# Minibinder mutants against a bacterial SIR2-like domain-containing protein

Target sequence: MEIKGEHLLFLLGAGASVDAGIPISNQMVNNIEDLIVKHDDWKPYKDLYFYLKSSINYSDGILGKFNELFNVERLLIVITEIEKRESNIMYPFIGTWNIRLLDLAGNNFENIKKFHKLIRKQLNEWVGLRSYDDANYFQSFSSLSTDVGNLMKVFTLNYDMCFENIVGKDKTIELGFTKETNEWHQSNFENIEGKHYNLYKLHGSIDWYLSEEKLHKSQKIESEPELIFGIQHKMTSVDPYFYYSSVLRNSCFNEAKIIVVIGYSYADDYVNVILSQALNSRTELRIINVAPLFGRNEKTERDFIMKRLNLKSENQLINIDNKAKDFMTNIMNKEFFENNIGEPEGVPFE

Starting binder: HEDLIEFFDDFQEEFLKELEEEMEEDEDDEENEDVENWFKRMFKDMRFLIENDDDDDDDDIEFVKFFLDRFKDAFENYFGFNGSEFFELFRFL

This is the structural model for those sequences.
């Protein structure tokens, strides 16, 4: 069977960009904790950081979410909500602010604002690569586009620009931003002529910003990028997440034959629900999971993924024990995907 | 100072021992392991904070008391337990 572009759905997680030099979530946490010990600019925020981290972990325990892990995104969500304190309609009724938070936050919560800016600056330094030479393995998507010949959809949970900077050198990638205004408009995805990839950044990007409640793309990495997190899902007229989720769902239920998941931790519940529902309703649909096992038992990884996606059939999940760089460079091509399509059994003579 | 670290290590050992005894009565092995790991992660963070704090004394103790109150609250929330003798482990603060 010859594969078409609509038959492939790519989902990129943090592991897809590790070989390009972008740290994954637990590495970012470890780096912050090293900075808090060693760096004079970070040392004043040690107590605030651990107050916030312990509070997030405490909330997890109270809610029975004992397997949830702390990460920088969750820290940023909490800091953002603390900064919005006066704009929250509940502010007059939150008179039980923890006295420790008030002490750590300083006058007019200036320590919260300064710490937030420090973290955002550090995030930009980790994710905004000075050189994309180490990301060149993404070029395999350009070769794939040439071989397949049809528009393909790439969804990413990453904030980096590895895909668009490498693949965009010789392929046309639709991100939703009008060239003249740099404004995001859903209608930019309607014309597929001459386009090789649609790239749907589910969690925002380091080059995005809001201006007058409209989402824009910058020519430069922003010092305060617009990153889309769970709470920000409630953004209104310029919220790309709502549209991107509908496209993901439509592709999973109606178009894809193979969902190719590269470097994903299965930590995004909204994505997981969509994947689960589609795979359980479409027995021919396959998910190819690309991630290194690092010597772990494949059965253990398979059981974890099957549990996270609530899968009932083991034959829908294909595990590829490779780093993203090795998979993209050495395995990913049109023929590989054609050999992994779930086809009806049977003798064609009948 | 190092006396606080020693107290913390002793407290952690006794707390995890009590936690394990409570979990043996409950018989839900999968959830119990997740709960134990959750407590271990919080202990690790507090120990890290104490070990890497050159401020010697009273401020660290207040911070540790704050965290351990949360341990007590989380433990009581999960087990529905309010026995005063067990929570004497938290009066160390």
């Amino acid at each position: 069977m010859e594969i078409k572009g609509e038959h492939l759905l790519f989902l990129l997680g943090a592991g897809a960009s590790v070989d390009a030099g972008i740290p994954i979530s637990n590495q970012m946490v470890n780096n912050i904790e090293d900075l808090i010990v060693k760096h004079d600019d970070w040392k004043p925020y040690k107590d605030l950081y651990f107050y916030l981290k312990s509070s997030i972990n405490y909330s997890d325990g109270i809610l029975g979410k004992f397997n949830e892990l702390f990460n920088v995104e969750r820290l940023l969500i909490v800091i953002t909500e603390i900064e919005k304190r006066e704009s929250n309609i509940m502010y007059p009724f939150i008179g039980t602010w923890n006295i420790r938070l008030l002490d750590l936050a300083g006058n007019n919560f200036e320590n919260i604002k300064k710490f937030h800016k420090l973290i955002r600056k550090q995030l930009n330094e980790w994710v905004g690569l000075r050189s994309y030479d180490d990301a060149n393995y993404f070029q395999s998507f350009s070769s794939l586009s040439t071989d397949v010949g049809n528009l393909m959809k790439v969804f990413t949970l990453n904030y980096d620009m590895c895909f668009e900077n490498i693949v965009g050198k010789d392929k046309t990638i639709e991100l939703g931003f009008t060239k003249e205004t740099n404004e995001w408009h859903q209608s930019n995805f309607e014309n597929i002529e001459g386009k090789h990839y649609n790239l749907y950044k589910l969690h925002g990007s380091i080059d995005w910003y809001l201006s007058e409640e409209k989402l824009h793309k910058s020519q430069k990495i922003e010092s305060e990028p617009e990153l889309i997190f769970g709470i920000q899902h409630k953004m209104t007229s310029v919220d790309p997440y709502f549209y991107y989720s509908s496209v993901l769902r439509n592709s999973c239920f109606n178009e894809a034959k193979i969902i190719v998941v590269i470097g994903y931790s299965y930590a995004d519940d909204y994505v997981n629900v969509i994947l689960s529902q589609a795979l359980n309703s479409r027995t021919e649909l396959r998910i190819i999971n690309v991630a290194p096992l690092f010597g772990r038992n494949e059965k253990t990884e398979r059981d974890f993924i099957m549990k996270r996606l609530n899968l009932k059939s083991e034959n829908q999940l294909i595990n590829i024990d490779n780093k993203a760089k090795d998979f993209m460079t050495n395995i990913m091509n049109k023929e590989f995907f054609e050999n992994n399509i779930g086809e009806p059994e049977g003798v064609p003579f009948e | 100072h190092e006396d606080l670290i020693e107290f913390f290590d002793d407290f952690q050992e006794e707390f995890l021992k009590e936690l394990e005894e409570e979990m043996e009565e409950d018989e839900d092995d999968e959830e119990n392991e997740d709960v134990e790991n959750w407590f271990k992660r919080m202990f690790k963070d507090m120990r890290f904070l104490i070990e890497n704090d050159d401020d010697d004394d009273d401020d660290d103790i207040e911070f540790v008391k704050f965290f351990l109150d949360r341990f007590k609250d989380a433990f009581e929330n999960y087990f529905g337990f309010n026995g005063s003798e067990f929570f004497e482990l938290f009066r160390f603060l």

All structures and binding effects described here are computed by a model, not measured.

## Binder helix 2 and the target loop at F66

The W38Y mutant is predicted to bind about as well as the starting design, which remains the baseline. Binder W38 hydrogen-bonds to the backbone of target N57 and lies against N57, Y58, G61 and F66. Tyrosine keeps most of this and adds a bond to the G61 backbone, but loses Y58, and binder D34 loses its bond to target N67. Either ring, with its hydrogen-bond donor, seems to suit the site.

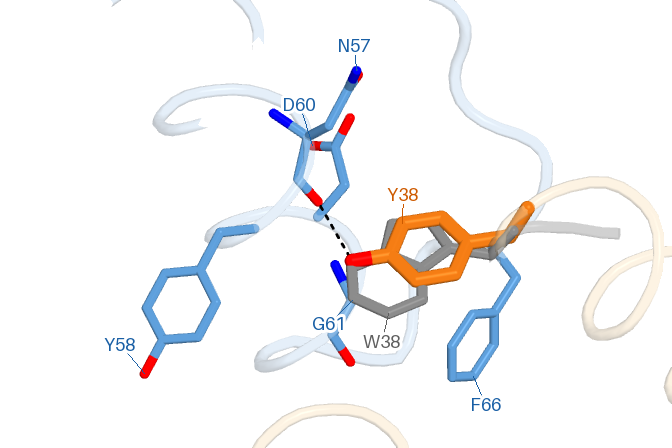
W38Y beside target N57, Y58, G61 and F66, with the old side chain gray, the new one orange and target residues blue. In every panel, a dashed line is a polar contact in that particular model; the discussion ignores those that don't recur across predictions.

Combining V35M, R41F and F66V in the binder is expected to reduce affinity sharply, and the mutant is dropped. In the baseline, V35 rests on target F66, R41 bonds to that residue's backbone and touches L69, and the binder's own F66 meets target Y51 from helix 3. Phenylalanine cannot donate arginine's hydrogen bond, but the mutant has no reliable docked structure, and no single mutation can be blamed.

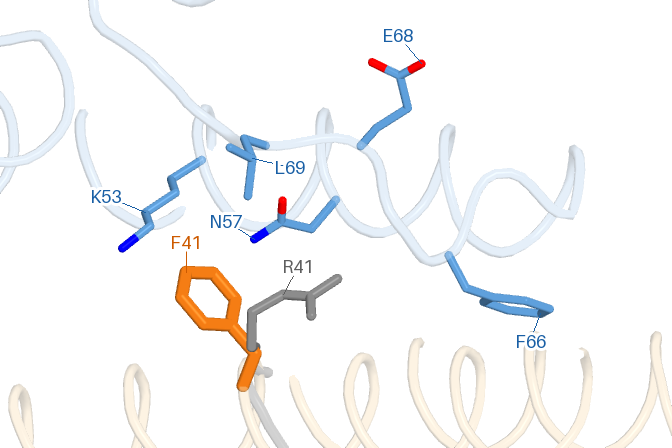
R41F near target N57, F66, E68 and L69.

V35E alone is computed to be unfavorable and is not kept. The model cannot place this binder with confidence. A plausible cause is that a charged carboxylate replaces a small nonpolar group against the ring of target F66.

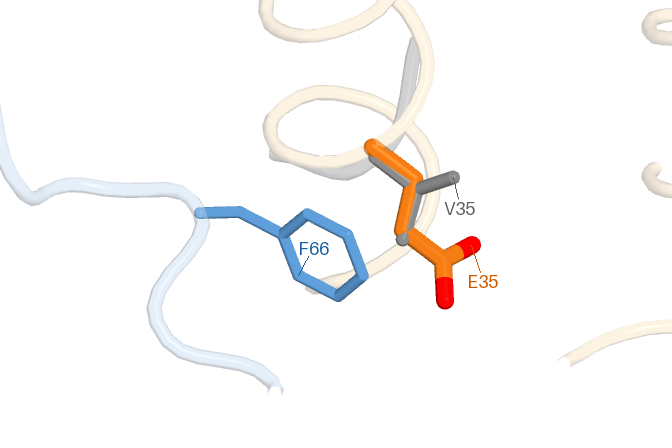
V35E next to target F66.

D34Q leaves predicted affinity essentially unchanged, so the baseline stands. Glutamine still touches target N67 but lacks aspartate's hydrogen bond to it, which suggests that this bond contributes little.

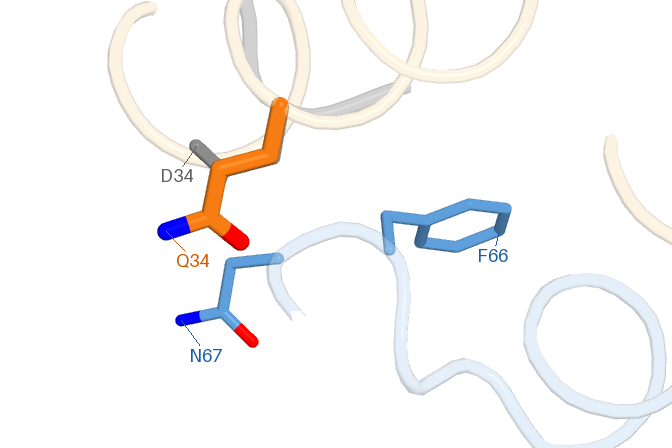
D34Q near target F66 and N67.

## The target helix carrying Y51 and K53

The D45S mutant is predicted to bind worse and is set aside. Binder D45 forms a salt bridge with target K53 and contacts F50, while serine makes only a hydrogen bond to K53. Binder W38 also loses touch with target Y58. The charge pair and packing apparently outweigh any repulsion between D45 and nearby target E33.

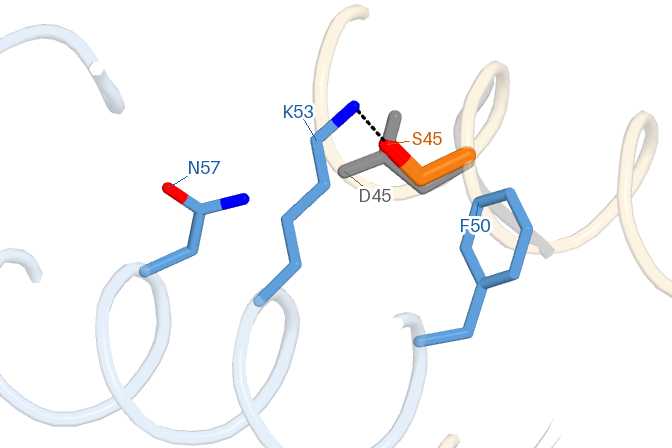
D45S with target F50, K53 and N57.

Binder mutation F66A is expected to reduce affinity and is not carried forward. Phenylalanine lies against target Y51, whereas alanine makes no lasting contact, and neighboring binder F67 loses target S54. A methyl group is probably too short to span this gap.

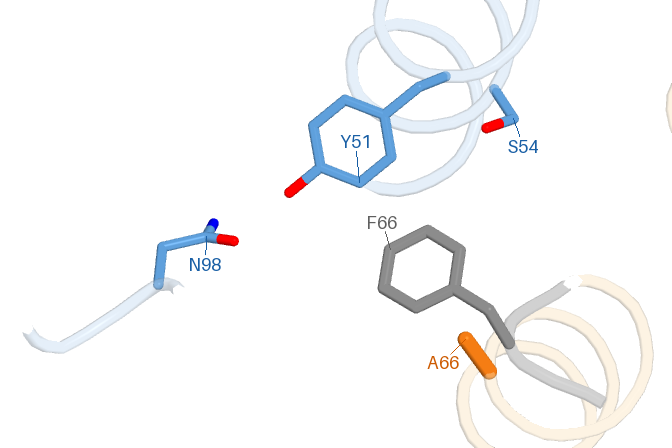
Binder F66A near target Y51, S54 and N98.

## The target surface from Y58 to N67

Together, binder mutations D34W, V35W and F66N are computed to be strongly unfavorable, and the baseline is retained. No dependable complex emerges. Two tryptophans may crowd the target loop where D34 and V35 met N67 and F66, and asparagine offers target Y51 little nonpolar surface. These possible effects cannot be separated.

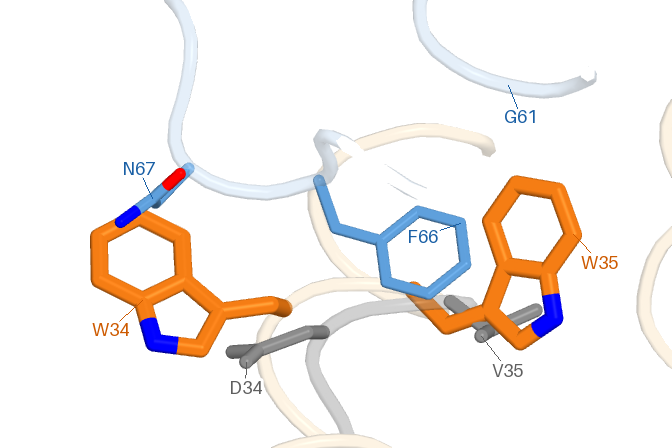
D34W and V35W near target G61, F66 and N67.

A74V is expected to enhance affinity, and this mutant becomes the baseline. Alanine, on binder helix 3, only grazes target I62, while valine nestles against Y58, G61, I62 and F66. Its two extra methyl groups likely fill an underused hydrophobic hollow. Elsewhere, binder D34 shifts from target N67 to F66, and binder W38 loses its contact with Y58.

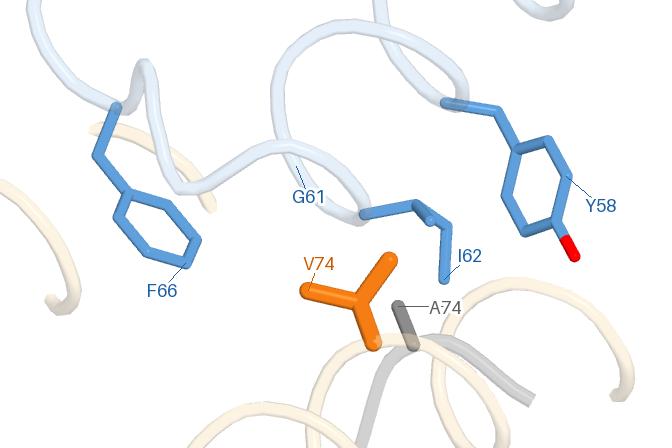
A74V among target Y58, G61, I62 and F66.

Adding D34E is computed to be neutral, and it is not adopted here. The longer glutamate trades aspartate's contact with target F66 for packing and a hydrogen bond with N67. As with D34Q, that bond seems to matter little.

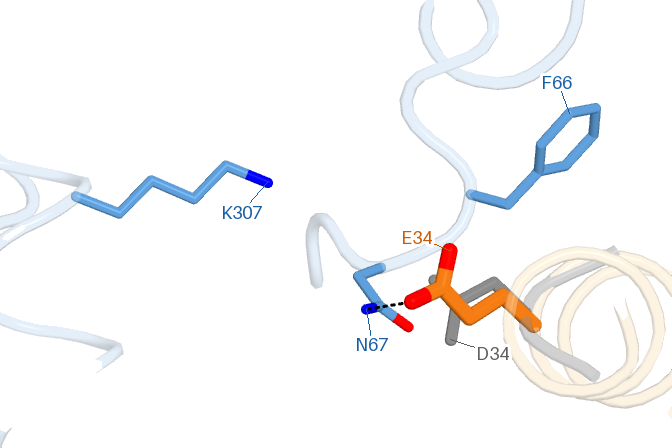
D34E with target F66, N67 and K307.

## Along binder helix 2

The mutant carrying D34E, M42Q and L49Y is predicted to bind better, and all three mutations join A74V in the baseline. Binder E34 again bonds to target N67. Q42 keeps methionine's contact with target N57 and adds a hydrogen bond through its amide. Y49 keeps leucine's packing on target K46 and F50, bonds to K46 through a backbone contact, and reaches D47 with a further hydrogen bond. Binder D45 loses its contact with target F50.

Since D34E alone makes no clear difference, the gain probably involves M42Q, L49Y or both. Each gives a polar target residue a partner while preserving packing, but neither is tested alone.

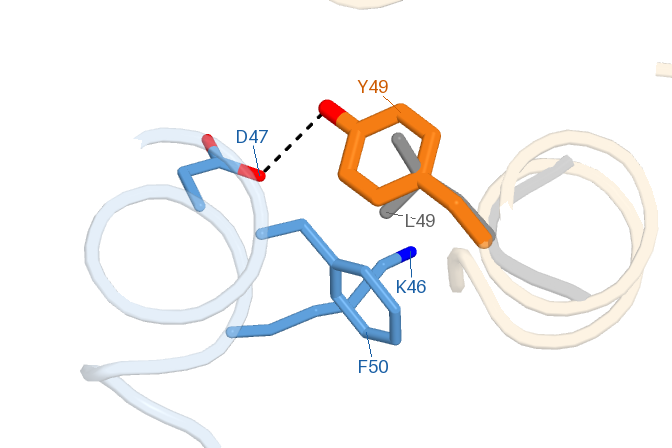
L49Y against target K46, D47 and F50.

## Binder helix 3 and its neighbors

With D73E, predicted affinity stays about level and the baseline is unchanged. Both acids touch target Y58 and hydrogen-bond to it, so the extra length appears to be easily accommodated.

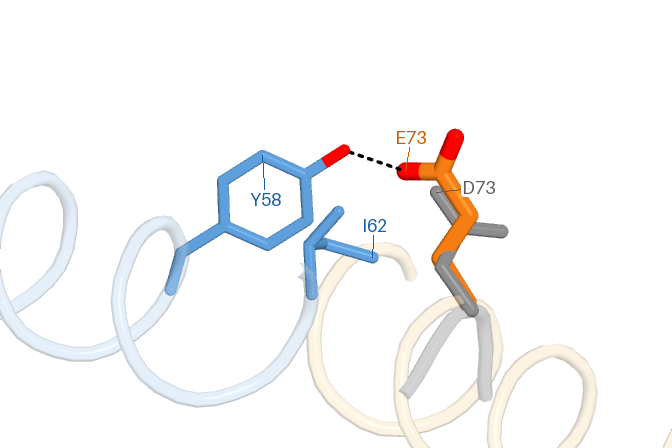
D73E near target Y58 and I62.

E62D is likewise computed to be neutral and is left out. Either side chain only brushes target R100, so shortening it has little interaction to disturb.

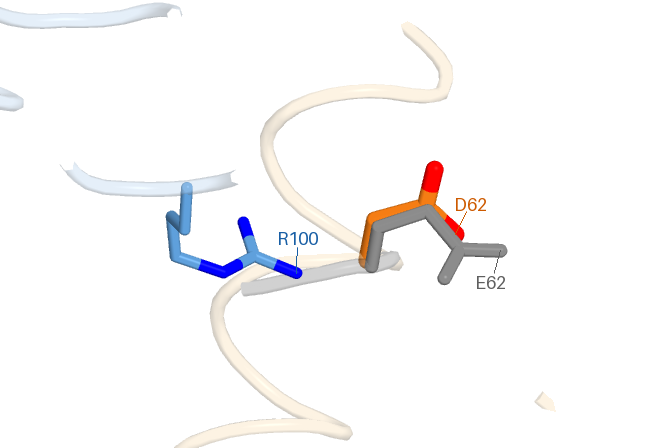
E62D near target R100.

The binder's F66I mutant is predicted to bind much like the baseline and does not replace it. Isoleucine preserves the contacts that phenylalanine now makes with target Y51 and R100. Target S54 meets binder F63 in place of F67, and binder R70 gains a hydrogen bond to Y51. Taken with F66A, this suggests that the position needs nonpolar bulk but not necessarily a ring.

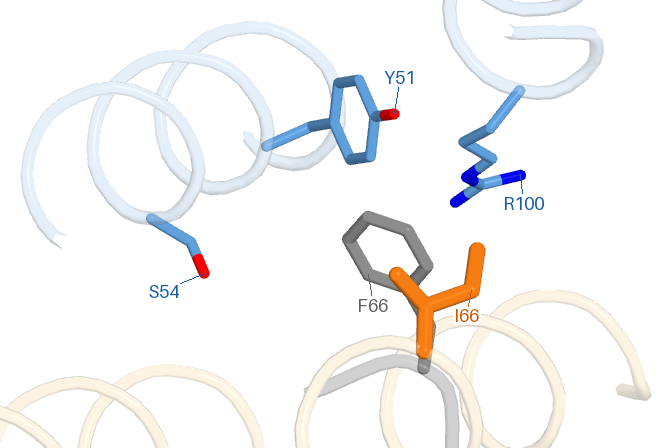
Binder F66I with target Y51, S54 and R100.

Combining D59L, F63M and D73E is expected to have little effect on affinity, and none is kept. Binder position 59 makes no persistent target contact as either residue. M63 retains target Y51 and exchanges F50 for R100, while E73 holds Y58 as before. The salt bridge from binder D53 to target K46 disappears, at no evident net cost.

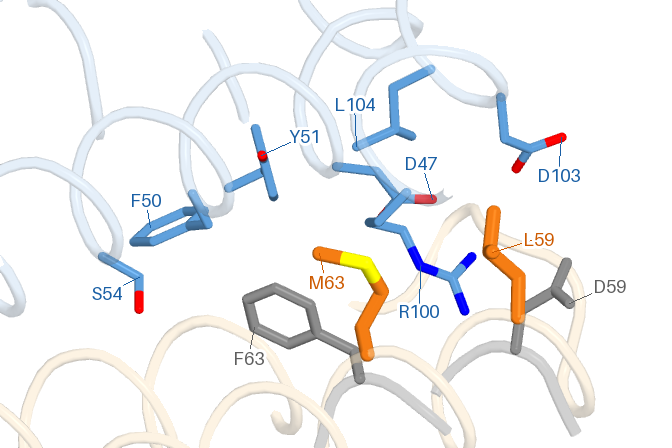
F63M and D59L in the region of target D47, F50, Y51 and R100.

W38Y, E62D and F63M together are computed to be neither favorable nor unfavorable, so the baseline holds. Binder Y38 reproduces tryptophan's bond to the target N57 backbone and its packing on N57, G61 and F66. D62 still just skims target R100, and M63 again swaps F50 for R100. Binder V74 loses target F66, but the largely preserved packing may explain the level result.

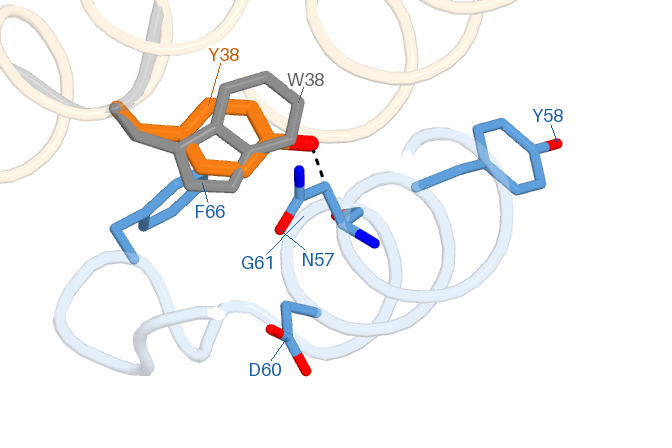
W38Y beside target N57, Y58, G61 and F66.

## The interface as a whole

The best design carries D34E, M42Q, L49Y and A74V. Its interface is modelled with confidence, and it is predicted to bind far better than the starting design.

Final binder: HEDLIEFFDDFQEEFLKELEEEMEEDEDDEENEEVENWFKRQFKDMRFYIENDDDDDDDDIEFVKFFLDRFKDVFENYFGFNGSEFFELFRFL

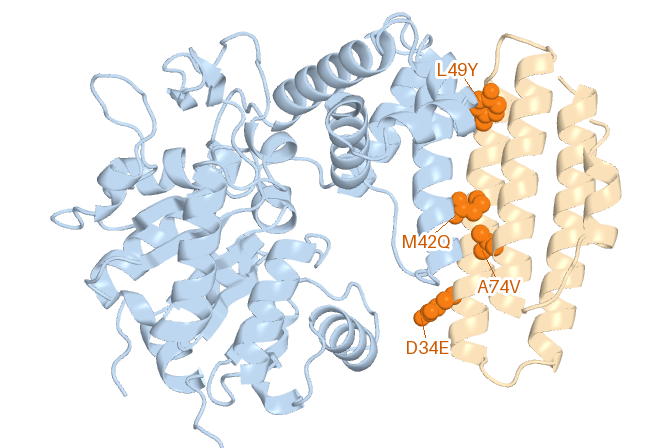
The whole final complex, with the target pale blue, the binder pale orange and side chains that differ from the start as orange spheres.

The predictions favor nonpolar cover for target Y58, G61, I62 and F66. That means valine over alanine at binder position 74, valine at 35, and tryptophan or tyrosine at 38, where the ring also bonds to the target N57 backbone. Against target Y51, they favor a sizeable hydrophobic residue at binder position 66, either phenylalanine or isoleucine, and tolerate phenylalanine or methionine at 63.

Among polar contacts, they favor binder D45 paired with target K53. Binder Q42 facing target N57 and Y49 facing target K46, D47 and F50 are supported only as a set with E34. Binder positions 34, 62 and 73 accept similar polar residues with little predicted change. Binder F48, R70 and Y78 also line the interface, but their importance is untested.

The predictions argue against glutamate at binder position 35, serine at 45 and alanine at 66. They most strongly disfavor the combinations that enlarge V35 and shrink binder F66 while also replacing R41 or D34 with an aromatic residue.